Researcher: The binder, a nanobody, covers a patch of strands, loops and helix on a MoaD/ThiS family protein from Thermoprotei.

The target sequence is: MNNFIKIKVRYLGSLSIEITSEEEYTFDQEISLRDLLKKLLERHEKLERVISSKGDLKPGYMMFINEIDYQLIGLDYVFKESSEIVIMPISHGGDI

The starting design is: EVQLVESGGGLVQAGGSLRLSCAASGFIFRILSTTWYRQAPGKEREWVAAINSRGLIIYADSVKGRFTISRDNSKNTVYLQMNSLKPEDTAVYYCNVFVLTRSGEMANYWGQGTQVTVSS

The predicted pose of the binder on its target:
């Protein structure tokens, strides 16, 4: 029986240099997006300018969950299957 | 380079319809997702609807059943069909495209916005 969930996290732009280009987490239990973000911050303290201690994204950054803006999905979303997350600075034209 | 052209905004009476377009062009290998946002005067920008490269579609609760997002991949264009419009839908509507560029980079791009005004 295989109940593992794999979450790939990709960091783009300046984050790919400051943190890493990508990493993967394997969980044997369900995890919320909020709790995943807290784990990213625990692993990479340089993410403190990107992720708040309460597990949310700070202004100036975008995050895509399976290519969808996380704001449409919500921080209380619980991952049910293996997924890909992309975190990046706001790139072009955007002003939050 | 990537260019976005938003269109389809205008003035319409409550209960009416508008169709917005977000046409992307330029140095694009693949569009990964398109998200529509809106911002009313004095309010924060809020999300409205999104579609990804695999066809997953999500709507904000406030627009479900009234708005339909769709995509024409041959034109790199995403549409937002807005029906049963209400005065509270009045806002500048923006699209954001998350892309893989031909240089191999992933990036996001924002349009300049299109005004939607719904009068009673």
């Amino acid at each position: 029986m295989n109940n593992f969930i794999k979450i790939k996290v990709r960091y783009l732009g300046s984050l790919s240099i400051e943190i890493t280009s990508e990493e993967e987490y394997t969980f044997d239990q369900e995890i919320s997006l909020r709790d995943l973000l807290k784990k990213l911050l625990e692993r990479h303290e340089k993410l403190e300018r990107v992720i708040s201690s309460k597990g949310d994204l700070k202004p100036g950054y975008m995050m895509f969950i399976n290519e969808i803006d996380y704001q449409l999905i919500g921080l209380d979303y619980v991952f049910k299957e293996s997924s890909e997350i992309v975190i990046m600075p706001i790139s072009h034209g955007g002003d939050i | 380079e990537v260019q976005l052209v938003e269109s389809g905004g205008g003035l319409v009476q409550a209960g009416g319809s508008l169709r917005l377009s977000c046409a992307a062009s330029g140095f694009i290998f693949r569009i990964l997702s398109t998200t529509w946002y809106r911002q009313a005067p004095g309010k924060e920008r809020e999300w409205v609807a999104a579609i990804n490269s695999r066809g997953l579609i999500i709507y904000a609760d406030s627009v479900k059943g009234r708005f339909t997002i769709s995509r024409d991949n041959s034109k790199n264009t995403v549409y937002l069909q807005m029906n049963s419009l209400k005065p509270e839908d009045t806002a500048v509507y923006y699209c954001n495209v998350f892309v893989l560029t031909r240089s191999g980079e992933m990036a996001n791009y924002w349009g300049q916005g299109t005004q939607v005004t719904v009068s009673s």

What lies on that patch?

Modeller: The target's strands present M62, F64, V86 and M88, a loop carries N66, E67 and I68, and L72 sits in a helix. Numbering runs sequentially along each chain, without an antibody scheme. All structures and outcomes are computed rather than measured, with each effect inferred by comparing predicted interfaces. Each step edits the template, meaning the best binder so far.

Researcher: If N96L is made in CDR3, does binding suffer?

Modeller: No, it is predicted to hold about steady. The asparagine lies against target M62, while leucine meets F64 instead, and binder N108 loses its contact with M62. The trade seems even, and the template stays.

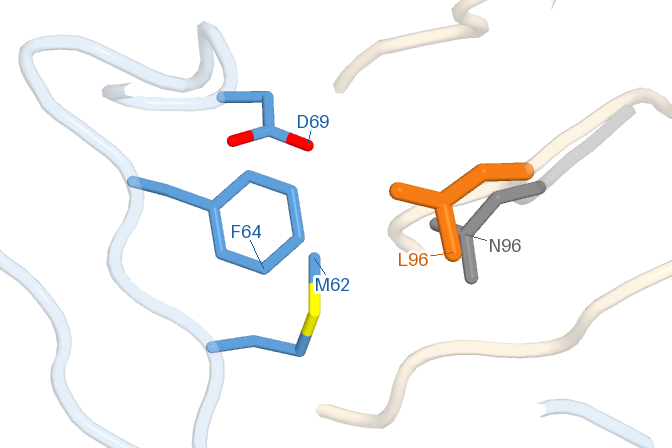
N96L near target M62, F64 and D69, with the old side chain gray, the new one orange and target residues blue. Each close-up shows one of several predicted models, with close polar atoms joined by dashes; the description keeps to bonds found in a majority of the models.

Researcher: Is the S33F variant, in CDR1, going to bind worse?

Modeller: Yes, the prediction is worse. Serine rests against target E67 and hydrogen-bonds to its backbone. Phenylalanine gives no reliable placement of the binder, perhaps because it is bulky and lacks the hydroxyl.

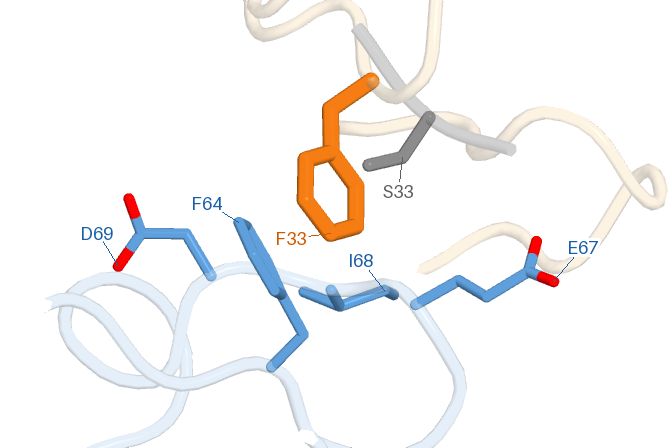
S33F with target F64, E67, I68 and D69.

Researcher: Does F98L, in CDR3, give the target a stronger partner?

Modeller: Yes, a far stronger one in the model, and it becomes the template. Phenylalanine touches target F64, E67, V86 and M88, while leucine keeps only F64 and E67. The binder shifts, bringing its M106 onto target F64 and V86 and its I58 onto I68. Binder T35 loosens from L72, N108 loosens from M62, and Y37 loses its hydrogen bond to D69. The smaller side chain may let the whole surface settle better.

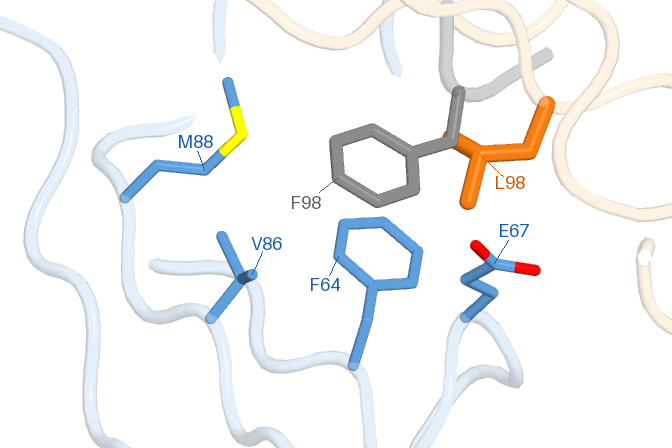
F98L with target F64, E67, V86 and M88.

Researcher: With S53H in CDR2, would binding suffer?

Modeller: Yes, the predicted loss is large. Serine hydrogen-bonds to target E67 through both backbone and side chain. With histidine the complex is uncertain, and the ring may not fit that close arrangement.

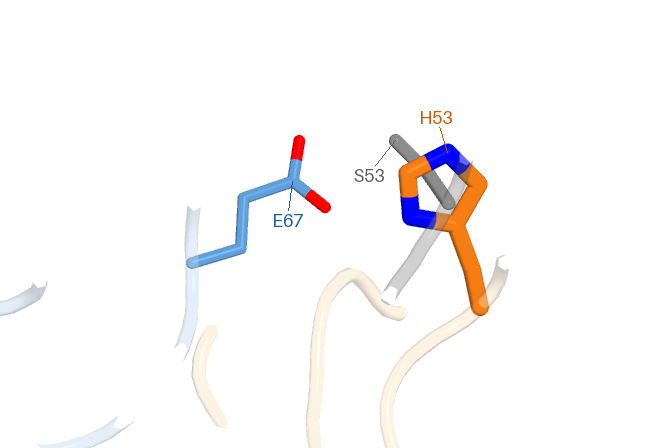
S53H beside target E67.

Researcher: Will L32E, in CDR1, bind worse?

Modeller: Yes, it is expected to be far worse. Leucine leans on target E67, and glutamate yields no dependable binding mode. Repulsion between the two acids could contribute.

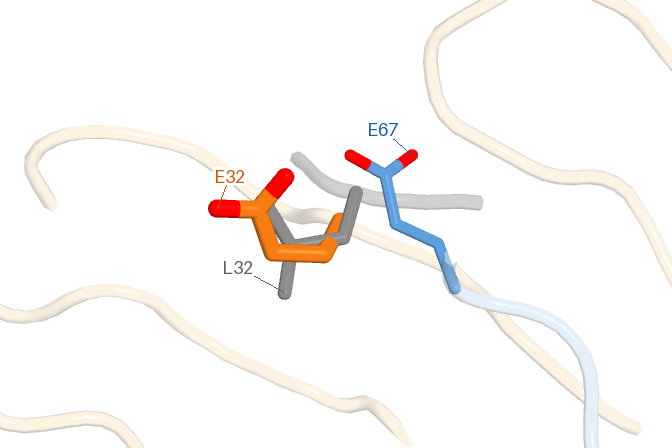
L32E beside target E67.

Researcher: Can you check whether L56R, in CDR2, makes a stronger partner?

Modeller: No, it makes a much weaker one by prediction. Leucine forms a hydrophobic contact with target I68. Arginine puts a charge there, a plausible mismatch, and the binder can no longer be placed with confidence.

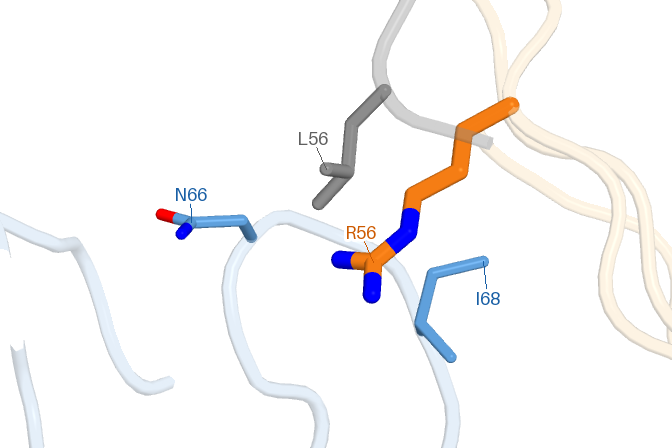
L56R with target N66 and I68.

Researcher: If S53D is made, does binding suffer?

Modeller: Yes, modelled binding drops sharply, with no trustworthy arrangement. Aspartate replaces the hydroxyl that bonds to target E67 with a like charge. Taken with histidine, this suggests the position needs a small, neutral hydrogen-bond donor.

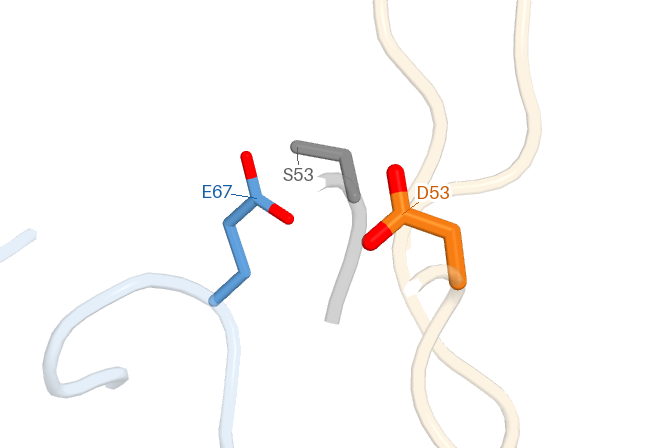
S53D beside target E67.

Researcher: Is L32F going to bind worse?

Modeller: Yes, far worse in the prediction, and the docking is again uncertain. Phenylalanine is uncharged, so repulsion cannot be the whole story here. Leucine's size and shape against target E67 probably matter.

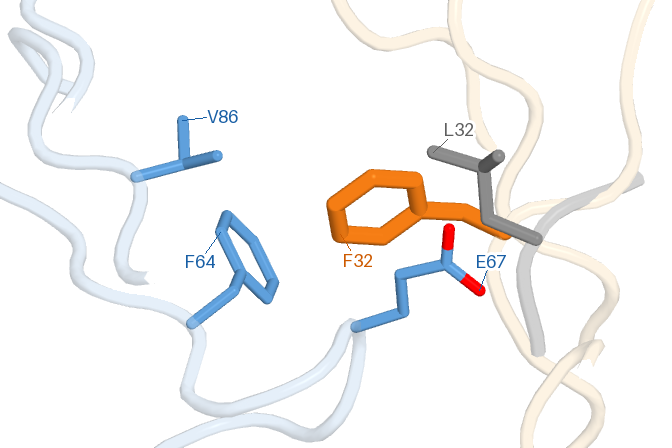
L32F with target F64, E67 and V86.

Researcher: Does T35V, in CDR1, make a stronger partner?

Modeller: Yes, it is predicted to be stronger, and the template takes it. Threonine only grazes target L72, whereas valine sits against it. Swapping a hydroxyl for a methyl keeps the shape and likely suits that nonpolar neighbour.

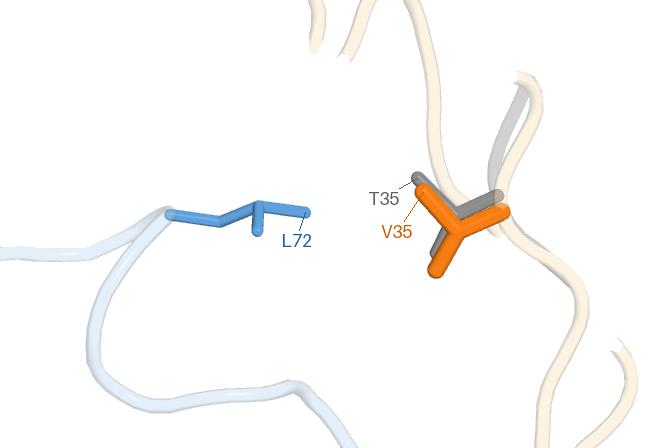
T35V beside target L72.

Researcher: Would binding suffer with N52R in CDR2?

Modeller: Yes, heavily, according to the model. Asparagine hydrogen-bonds to the backbone of target N66 and touches I68. Arginine produces no convincing complex, and may be too long to reproduce that short link.

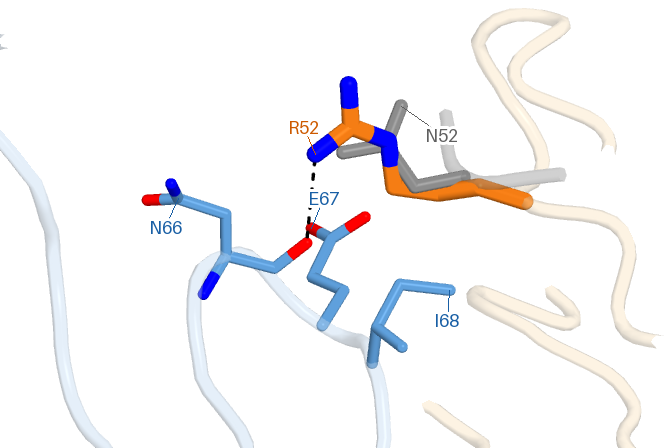
N52R with target N66, E67 and I68.

Researcher: Is the I58V variant, in CDR2, going to bind worse?

Modeller: Yes, computed binding is worse. Isoleucine reaches target L72, but valine, one carbon shorter, merely brushes I68. The extra reach appears useful.

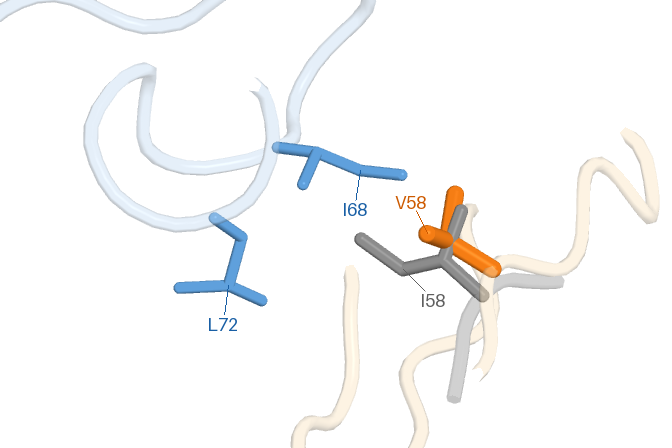
I58V with target I68 and L72.

Researcher: Does V35H give the target a stronger partner?

Modeller: No, a far weaker one is expected. Valine's contact with target L72 gives way to an unresolved placement. Histidine is larger and more polar, which probably conflicts with a snug hydrophobic site.

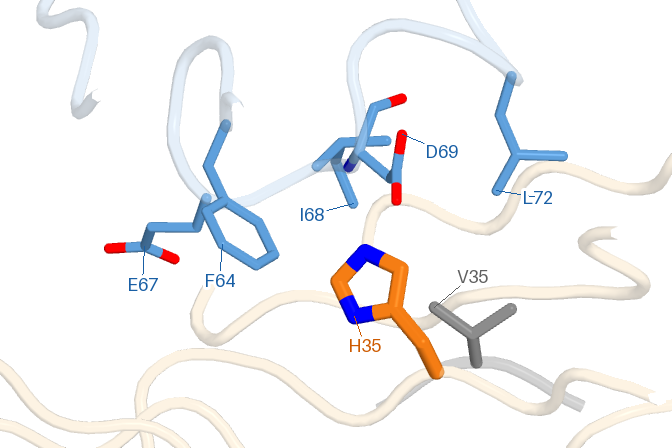
V35H with target F64, E67, I68, D69 and L72.

Researcher: If L56K is made, does binding suffer?

Modeller: Yes, the predicted loss is large. In this template leucine only skims target I68. Lysine meets target E81 and forms a salt bridge, but the binder shifts. Both long, positive residues fare badly here, possibly by disturbing how CDR2 sits.

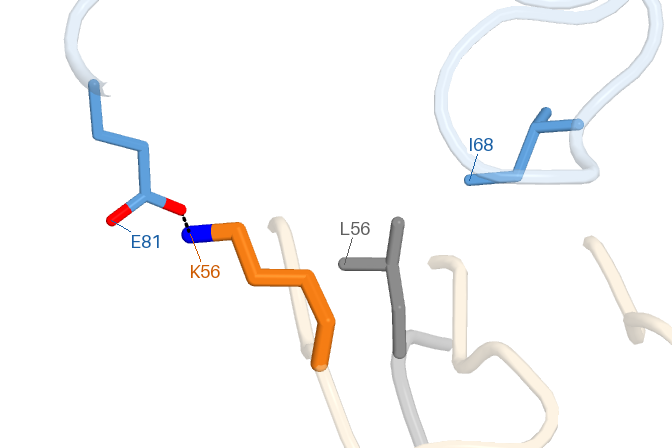
L56K with target I68 and E81.

Researcher: Will L32R bind worse?

Modeller: Yes, much worse in the model. Arginine keeps leucine's contact with target E67 and adds a salt bridge, so the contacts don't explain the loss. With acidic, aromatic and basic replacements all disfavored, leucine's particular fit seems to count more than charge.

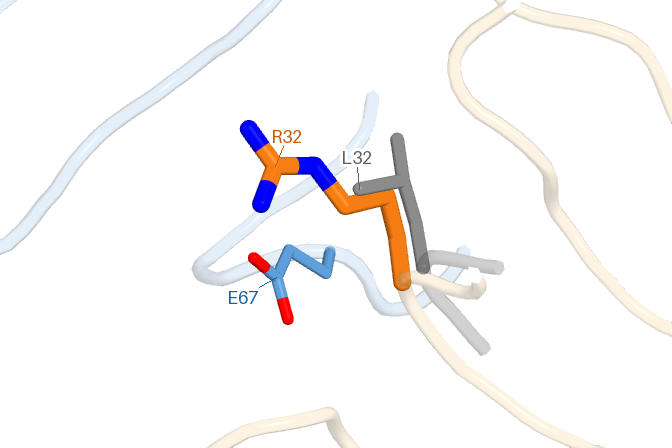
L32R beside target E67.

Researcher: Can you check whether N108L, in CDR3, makes a stronger partner?

Modeller: Yes, it is stronger by prediction, and it joins the template. Asparagine has only glancing contact with target M62, F64, G93 and G94. Leucine nestles against M62 and F64, whose nonpolar side chains presumably prefer it to an amide.

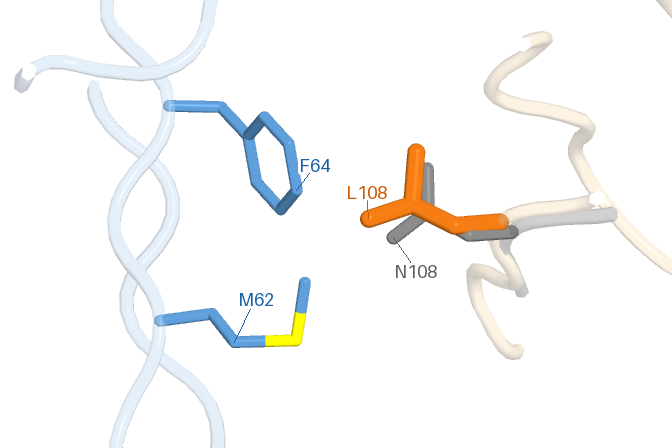
N108L with target M62 and F64.

Researcher: Would A50Y, in CDR2, make binding suffer?

Modeller: Yes, predicted binding falls. Alanine scarcely reaches target I68 and L72. Tyrosine contacts both, plus D69, and hydrogen-bonds to the backbone of E67. The binder shifts, its N52 also bonding to that backbone and its R54 forming a salt bridge with E67. However, binder L32 and S33 lose their hold on E67, which may outweigh the gains.

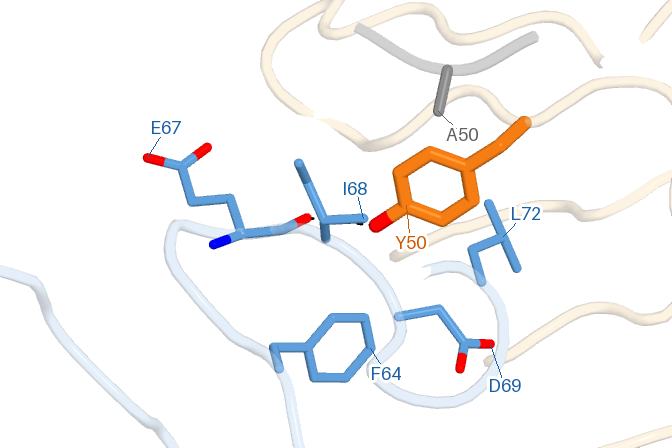
A50Y with target F64, E67, I68, D69 and L72.

Researcher: Is L98Y going to bind worse?

Modeller: Yes, it is modelled as worse. Tyrosine keeps leucine's contacts with target F64 and E67 and adds M88, but binder M106 comes off V86 and M88. Like the original phenylalanine, the ring may take space better used by M106.

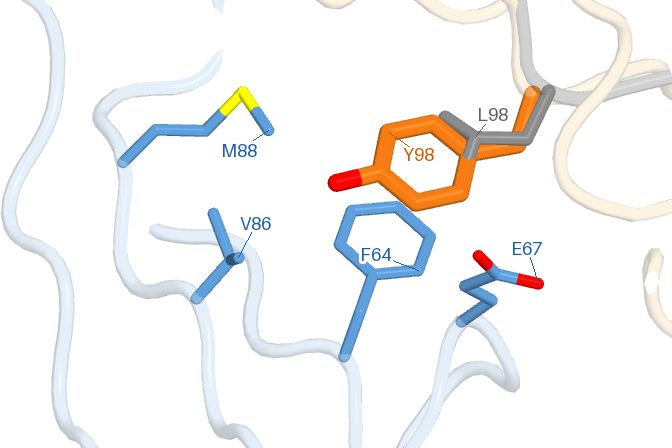
L98Y with target F64, E67, V86 and M88.

Researcher: Does L98I make a stronger partner?

Modeller: No, a far weaker one is predicted. Isoleucine keeps target F64 but loses leucine's contact with E67, although binder L56 gains contact with I68. The two residues are the same size, so branching near the backbone is a likely cause.

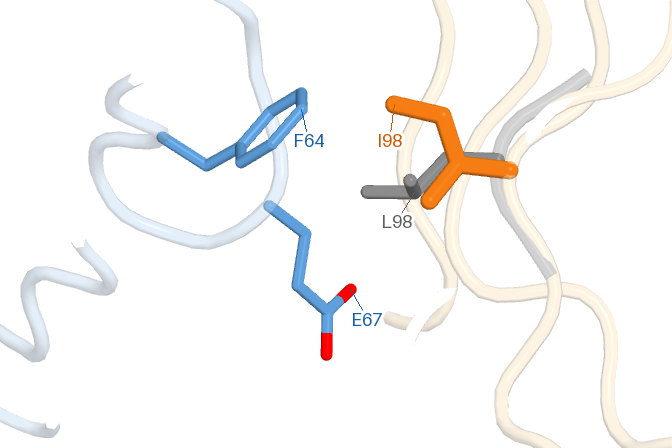
L98I with target F64 and E67.

Researcher: Which design is best overall?

Modeller: The template carrying T35V, F98L and N108L. It is predicted to bind far better than the start, with a confidently modelled interface.

Its sequence is: EVQLVESGGGLVQAGGSLRLSCAASGFIFRILSTVWYRQAPGKEREWVAAINSRGLIIYADSVKGRFTISRDNSKNTVYLQMNSLKPEDTAVYYCNVLVLTRSGEMALYWGQGTQVTVSS

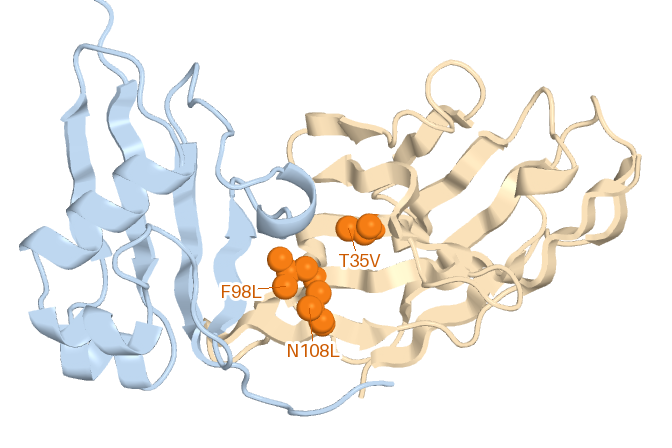
The whole final complex, with the target pale blue, the binder pale orange and the side chains changed from the start as orange spheres.

Researcher: What does this target want from a binder?

Modeller: The predictions favor well-fitted aliphatic side chains over its hydrophobic surface. In CDR3, that means L98 against target F64 and E67, and L108 against M62 and F64, with M106 covering target L12, V86 and M88. Target L72 suits a compact V35 and the longer I58, alongside framework W47.

At the target's loop, the predictions favor small, neutral hydrogen-bonding groups: binder S33 and S53 for E67, and N52 for the backbone of N66. Binder L32 is best left against E67, L56 left uncharged and A50 left small.

They disfavor rings at binder positions 32, 33, 35, 50, 53 and 98, isoleucine at 98, and added charges at 32, 52, 53 and 56. Even a new salt bridge can accompany weaker predicted binding, so each added contact needs weighing against the fit of the whole interface.